# Nanobody variants against a DUF5615 domain-containing protein

The target is a bacterial DUF5615 domain-containing protein.

Target sequence: MKFLADMGISLRTVSWLRSVGYDVAHLSEQGLQKLPDHEILIKACAEERIILTIDLDFAQLLAVSGDSLPSVILFRLGNENYHLINQCLTVILSQCQEDLEAGAIISVNNETFRVRRLPI

Starting nanobody, numbered sequentially along the chain: QLQLVESGGGLVQPGGSLRLSCEASGSVSSILLEAWYRQAPGKQRELVAWILSSGVTNYADSVKGRFTISRDNAKNTVYLQMNSLRPEDTAIYYCAAVRTVRGRLARHWGKGTPVTVSS

Predicted structure:
Amino acid sequence: MKFLADMGISLRTVSWLRSVGYDVAHLSEQGLQKLPDHEILIKACAEERIILTIDLDFAQLLAVSGDSLPSVILFRLGNENYHLINQCLTVILSQCQEDLEAGAIISVNNETFRVRRLPI
Amino acid sequence: QLQLVESGGGLVQPGGSLRLSCEASGSVSSILLEAWYRQAPGKQRELVAWILSSGVTNYADSVKGRFTISRDNAKNTVYLQMNSLRPEDTAIYYCAAVRTVRGRLARHWGKGTPVTVSS
Repeated sequence: MKFLADMGISLRTVSWLRSVGYDVAHLSEQGLQKLPDHEILIKACAEERIILTIDLDFAQLLAVSGDSLPSVILFRLGNENYHLINQCLTVILSQCQEDLEAGAIISVNNETFRVRRLPI
Repeated sequence: QLQLVESGGGLVQPGGSLRLSCEASGSVSSILLEAWYRQAPGKQRELVAWILSSGVTNYADSVKGRFTISRDNAKNTVYLQMNSLRPEDTAIYYCAAVRTVRGRLARHWGKGTPVTVSS
């Protein structure tokens, strides 16, 4: 699995994902800090990456488009501490691999999560 | 329908240069992103570079500083300028486009153009 972290996701989370063997890109490392959300979706589609974000707009864009990809993991934690995000990712990546490869939005709240298969 | 036709591949010595072209025809106004991929024998296809319709570009780390993607909108043609070529750049290079089809994102592929870098 390959990932794309937007500006809301800490580089410490990116470093941790890489240390456990994932291919992860971060927008800031590519000089794409100002890329609008719809272009981030196009980028993720072209690169075959799962989006990691705190931005609710991705779920709305996918709902309007009716797209079945890319998959999105959306963190709605209120306090986006990277330790908490990393803990949630450990569980999600162990349990939801098939959903993420097929196309899903995974919403994370208070260390629980919901899986919604795309299109939505 | 969208068609993508690659050209400019061939045999080149290490350190040499080639320019690949990808001409798009048909439904070109719906293209959101154009890209170059490559596939070496026995390996998976990998992304090399892309250009968004906005003009924003990105490159794989393995080609940064050596390859340049550009677009001529008047000719509906995307170029890949490949400099300082290495034997590991040997692959079939594919042009691709991401566009909207009935409100959904779809990826389209060209047939590919072979590039061989060897002494």

All structures and effects on binding described here are computed predictions, not experimental measurements.

## Trp50Arg

The binder's Trp50, in CDR2, lies against target Leu32, Lys43 and Glu47 and hydrogen-bonds to that glutamate. What happens when it becomes arginine?

The variant scores far below the starting design, which remains the baseline, and cannot be placed reliably on the target. Arginine could in principle pair with Glu47, but it probably cannot replace the broad packing surface of the indole ring.

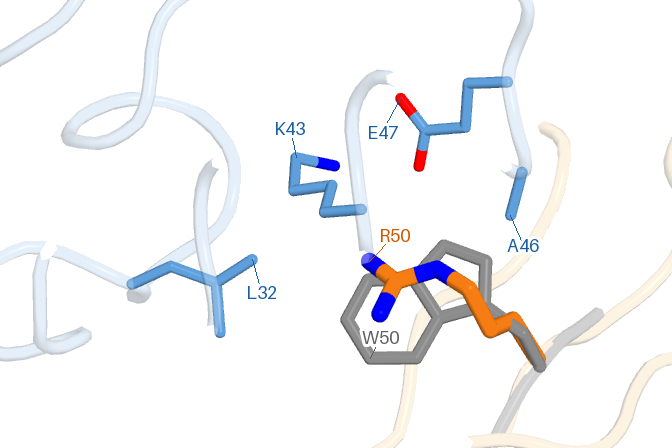
Trp50Arg overlaid on the starting pose, with the old side chain gray, the new one orange, and target Leu32, Lys43, Ala46 and Glu47 blue. Each close-up shows one of several predicted models, with close polar atoms joined by dashes; a bond that most other predictions lack is treated as absent in the text.

## Asn58Leu

Asn58 in CDR2 only grazes target Gln30, Leu32, Lys43 and Glu47. How does leucine fare here?

It scores far above the baseline and is carried forward. Leu58 rests against target Gln30, and binder Val98 gains a contact with target Ile42. A nonpolar side chain may suit this spot better than an amide, which is costly to shield from water without a good hydrogen-bond partner.

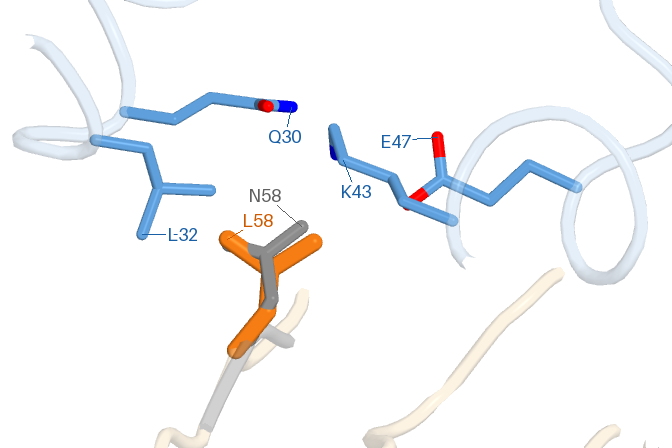
Asn58Leu beside target Gln30, Leu32, Lys43 and Glu47.

## Ser30Thr

Ser30 in CDR1 has no lasting contact with the target. Does a mutation to threonine matter?

The variant scores about level with the baseline and is not kept. Thr30 also stays clear of the target, so its extra methyl group presumably has nothing to act on.

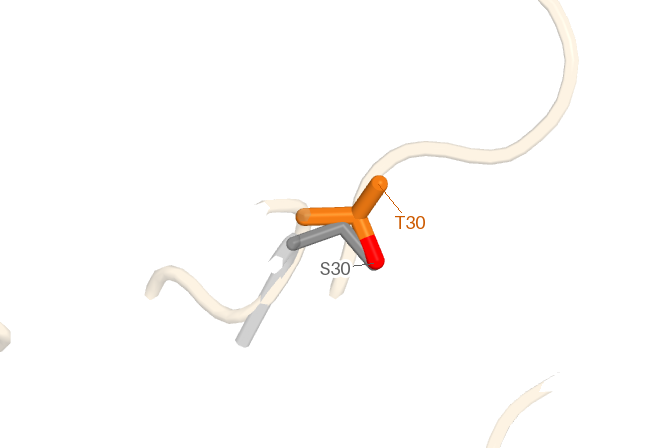
Ser30Thr, with no target residue near enough to draw.

## Ser54Arg

Ser54 in CDR2 hydrogen-bonds to Glu39 on a target helix. What does arginine do opposite this acidic residue?

It scores below the baseline, so serine stays. Arg54 lies against Glu39 and forms a salt bridge with it, and binder Leu105 picks up target Leu41, but binder Leu52 loses target Ile42. The charge pair may not repay the lost hydrophobic contact and the cost of ordering a long side chain.

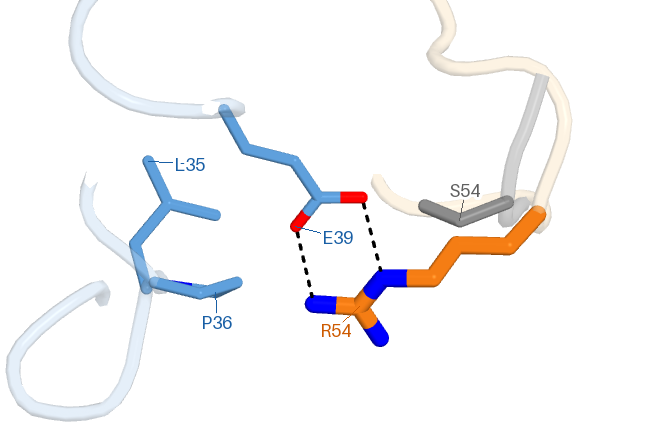
Ser54Arg with target Leu35, Pro36 and Glu39.

## Arg107Lys

Arg107 in CDR3 hydrogen-bonds to the backbone of target Cys45 and leans on target Glu48, forming a salt bridge. How does lysine, with the same charge, compare?

Lysine scores above arginine and joins the baseline. It keeps the salt bridge, while its hydrogen bond goes to the backbone of target Ala46. Its compact amine may fit between backbone and carboxylate more easily than the wide guanidinium group.

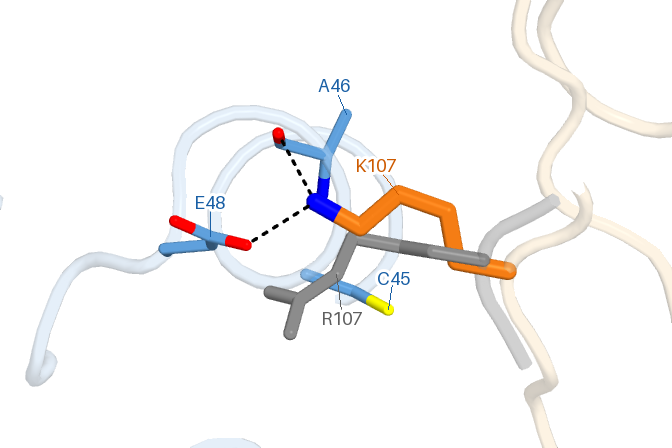
Arg107Lys near target Cys45, Ala46 and Glu48.

## Leu52Tyr and Leu105Arg

Leu52 in CDR2 touches target Glu39 and Ile42. Leu105 in CDR3 touches target Ile42, Cys45 and Asp67, with a backbone hydrogen bond to the last. What follows when they become tyrosine and arginine, respectively?

The pair scores far below the baseline, and no dependable binding arrangement emerges. Both leucines help cover Ile42, so added bulk or charge could disrupt that packing, but this variant cannot separate the two effects.

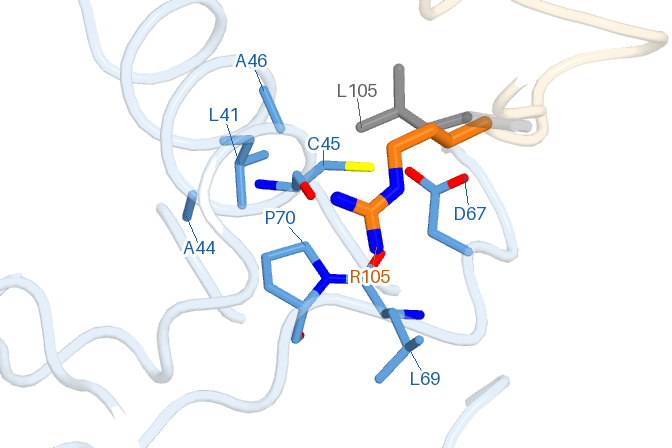
Leu105Arg overlaid on the baseline pose, near target residues including Cys45, Asp67 and Leu69.

## Leu33Glu and Arg104Asn

Leu33 in CDR1 sits against target Ile42 and Ala46. Arg104 in CDR3 lies along target loop residues Gly66 and Asp67, hydrogen-bonding to the Gly66 backbone. How does the binder do with glutamate at 33 and asparagine at 104?

It scores far below the baseline, and its position on the target becomes uncertain. Glutamate brings a charge to a nonpolar patch, and asparagine may be too short to reach Gly66. Either could be responsible.

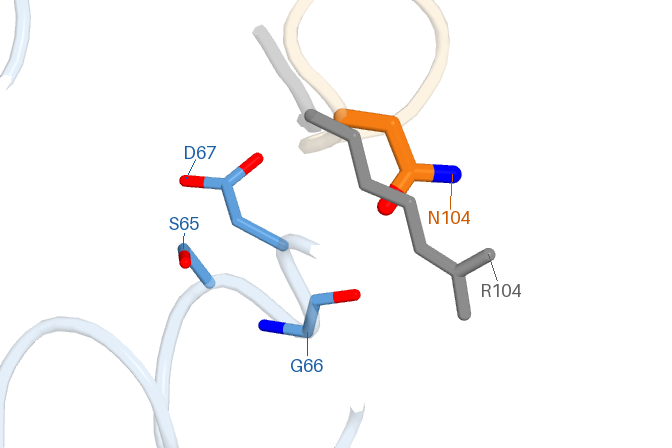
Arg104Asn overlaid on the baseline pose, beside target Ser65, Gly66 and Asp67.

## Leu32Ile and Arg104Glu

The binder's own Leu32, in CDR1, contacts target Ile42, while its Arg104 bonds to the backbone of target Gly66. What comes of isoleucine at 32 together with glutamate at 104?

This variant scores far below the baseline, with no trustworthy model of the complex. Glutamate cannot donate arginine's hydrogen bond and may repel target Asp67, although isoleucine's different branching could also contribute.

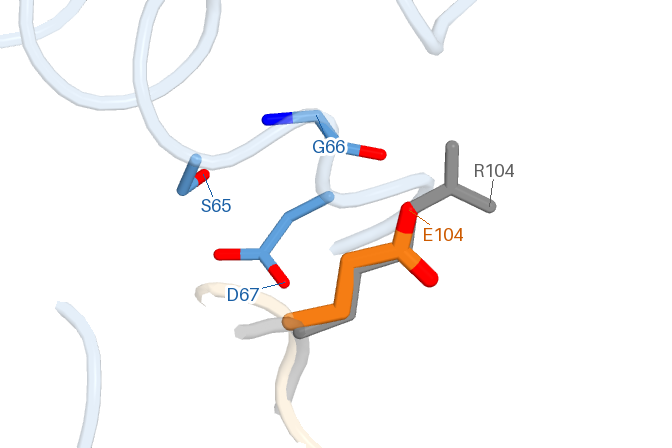
Arg104Glu superimposed on the baseline pose, with target Ser65, Gly66 and Asp67.

## Leu33Trp

Binder Leu33 meets Ile42 and Ala46, one turn apart on the target helix. What is the effect of a larger hydrophobic residue, tryptophan?

Tryptophan scores far below leucine and leaves the binder without a well-defined placement. The site probably calls for a close match in shape, which the large ring cannot provide.

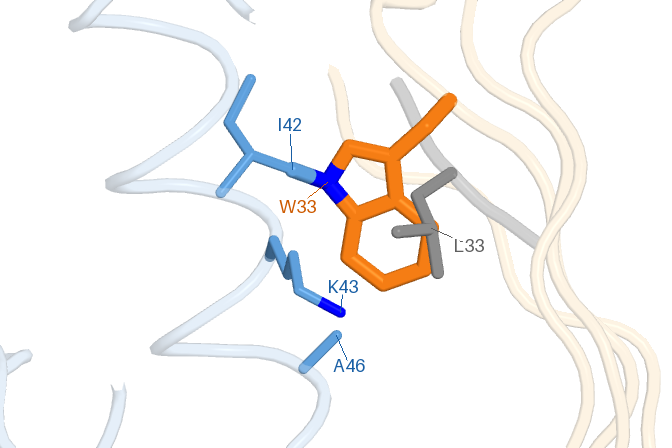
Leu33Trp with target Ile42, Lys43 and Ala46.

## Leu52Tyr

Binder Leu52 rests on target Glu39 and Ile42. How does tyrosine fare when binder Leu105 is left unchanged?

Alone, the mutation scores far below the baseline, and the predicted complex is unreliable. The long, rigid ring probably fits poorly against the helix. This mutation could account for the earlier result with Leu105Arg, though that does not show the arginine to be harmless.

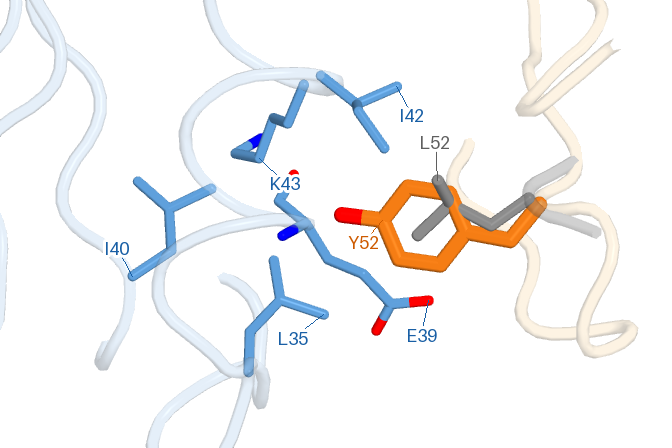
Leu52Tyr overlaid on the baseline pose, with target Leu35, Glu39, Ile40, Ile42 and Lys43.

## Leu105Trp and Lys107His

Binder Leu105 contacts target Ile42, Cys45 and Asp67, and binder Lys107 bonds to the target's Ala46 backbone and Glu48 side chain. What if they become tryptophan and histidine?

The result scores far below the baseline. Trp105 reaches further, touching target Leu69 and Pro70 and hydrogen-bonding to the Leu69 backbone, but the backbone bond to Asp67 is gone. His107 merely brushes Cys45 and Ala46, with no salt bridge.

Binder Leu47, Val98 and Arg104 also lose interactions with target Glu47, Ile42 and Gly66, respectively. These losses seem to outweigh the extra aromatic contact, though neither mutation can be blamed alone.

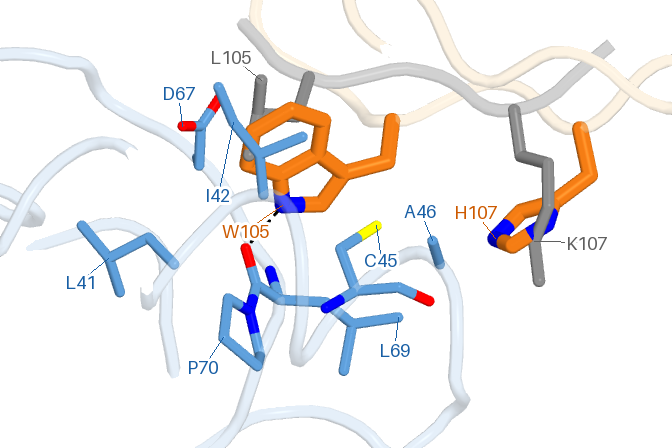
Leu105Trp and Lys107His among target residues including Ile42, Cys45, Ala46, Asp67, Leu69 and Pro70.

## Leu33Ile

Isoleucine matches leucine in size and is similarly nonpolar. What does it do at binder position 33, where leucine touches target Ile42 and Ala46?

Even this mutation scores far below the baseline, with no convincing docked structure. Isoleucine branches closer to the backbone, which may spoil the fit or alter the CDR1 loop. Together with the tryptophan and glutamate variants, it suggests that leucine's particular shape matters here.

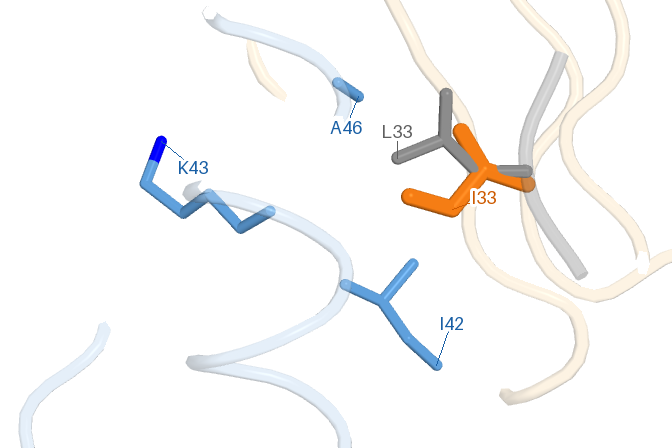
Leu33Ile beside target Ile42, Lys43 and Ala46.

## Arg104Asn and Leu105Phe

In CDR3, Arg104 holds the backbone of target Gly66, and Leu105 lies against target Ile42, Cys45 and Asp67. How do asparagine and phenylalanine perform in their places?

Together they score far below the baseline. Asn104 makes a backbone hydrogen bond to Asp67 but lets go of Gly66. Phe105 keeps leucine's contacts and adds target Leu41 and Pro70, while binder Val98 loses Ile42. The missing Gly66 bond, a shift of CDR3 around the ring, or both may explain the drop.

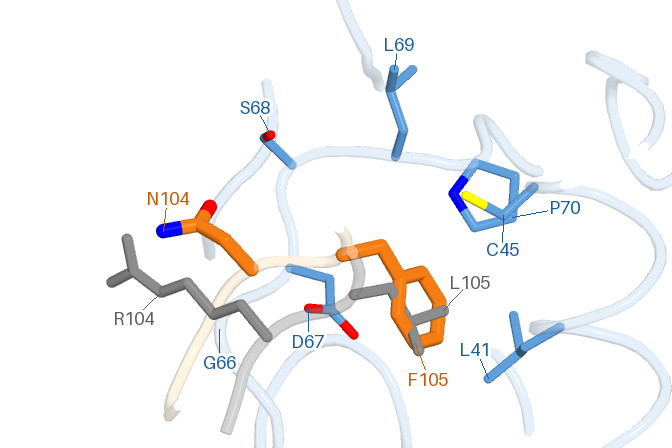
Arg104Asn and Leu105Phe with target Leu41, Cys45 and the stretch from Gly66 to Pro70.

## Glu34Thr and Thr57Ile

Neither Glu34 in CDR1 nor Thr57 in CDR2 touches the target consistently. What happens with threonine at 34 and isoleucine at 57?

The variant scores above the baseline and replaces it, carrying both mutations forward. Neither new residue makes a stable target contact, so the contacts do not explain the gain. Removing a negative charge near an acidic surface, or steadying the binding loops, might help, but neither mutation is tested alone.

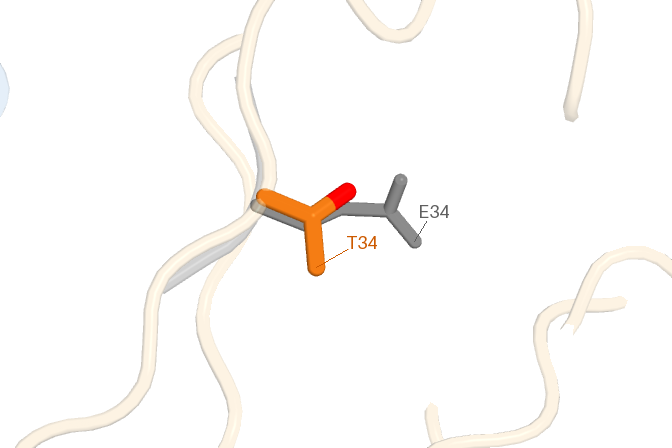
Glu34Thr, with no target residue close enough to show.

## Ser54Tyr and Lys107Tyr

Binder Ser54 hydrogen-bonds to target Glu39. Binder Lys107 now bonds to the backbones of target Cys45 and Ala46 and pairs with target Glu48. What does tyrosine at both positions bring?

The double mutant scores far below the baseline, and how it would sit on the target is unclear. Tyrosine cannot supply lysine's salt bridge and may be too bulky for serine's place, so either mutation could contribute.

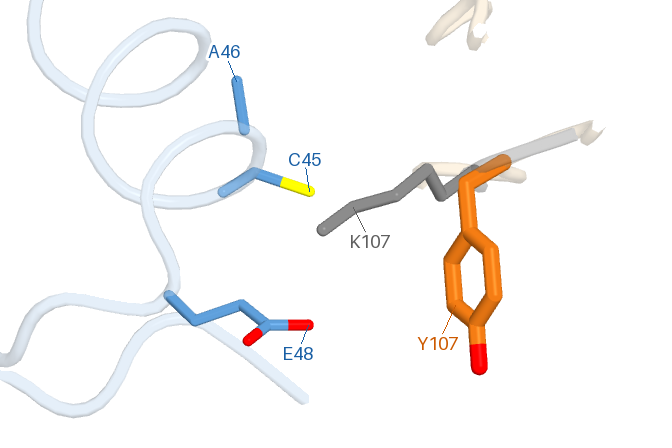
Lys107Tyr overlaid on the baseline pose, near target Cys45, Ala46 and Glu48.

## Leu58Tyr and Leu105Arg

Binder Leu58 touches target Gln30, and binder Leu105 touches target Ile42, Cys45 and Asp67. Where does a variant with tyrosine at 58 and arginine at 105 stand?

It scores far below the baseline. Tyr58 still meets Gln30. Arg105 retains Ile42 and the backbone bond to Asp67, and adds a salt bridge with Asp67 and a hydrogen bond to the target's Leu69 backbone, but loses Cys45. The new polar bonds may not repay placing a charge in a partly nonpolar site, though the tyrosine could share the blame.

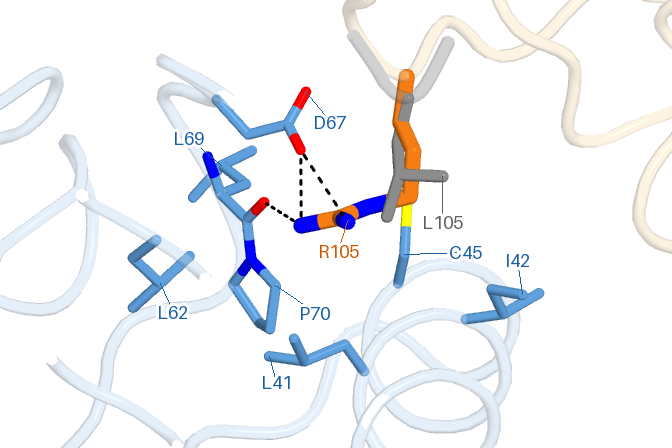
Leu105Arg among target residues including Ile42, Cys45, Asp67 and Leu69.

## The design with Glu34Thr, Thr57Ile, Asn58Leu and Arg107Lys

The best design of the series carries these four mutations. It scores far above the starting nanobody, and its interface is predicted with confidence.

Final sequence: QLQLVESGGGLVQPGGSLRLSCEASGSVSSILLTAWYRQAPGKQRELVAWILSSGVILYADSVKGRFTISRDNAKNTVYLQMNSLRPEDTAIYYCAAVRTVRGRLAKHWGKGTPVTVSS

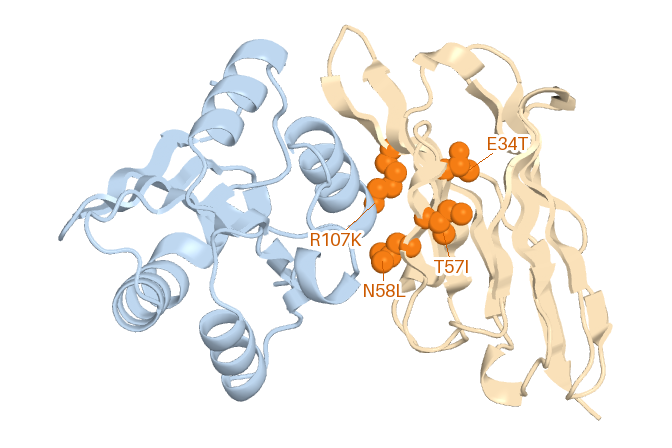
The whole final complex, with the target pale blue, the binder pale orange and the side chains that differ from the start as orange spheres.

## What this target wants from a binder

The predictions favor a close aliphatic fit over the target's helical residues Ile42, Cys45 and Ala46, supplied by binder Leu32, Leu33, Leu52, Val98 and Leu105. Single mutations support leucine at 33 and 52, while the evidence at 32 and 105 comes only from pairs. Beside this patch, the favored binder has Trp50 spanning target Leu32, Lys43 and Glu47, and Leu58 against target Gln30.

Polar contacts surround this core. The preferred binder residues are a small serine at 54 for target Glu39, arginine at 104 for the target's Gly66 backbone, and lysine at 107 for target Glu48 and the nearby backbone. In the modelled complex, framework Tyr37, Arg45 and Leu47 also engage target Ala46, Glu48 and Glu47, respectively. Binder Thr34 and Ile57 are favored as a pair without steady contact.

The predictions argue against aromatic bulk at binder positions 33 and 52, isoleucine at 33, and arginine at 50 or 54. Every variant that replaces Arg104 or Leu105, or removes the positive charge at 107, also scores far below its baseline, though always alongside a second mutation. An extra salt bridge or a wider contact is no assurance of better predicted binding when the existing fit is disturbed.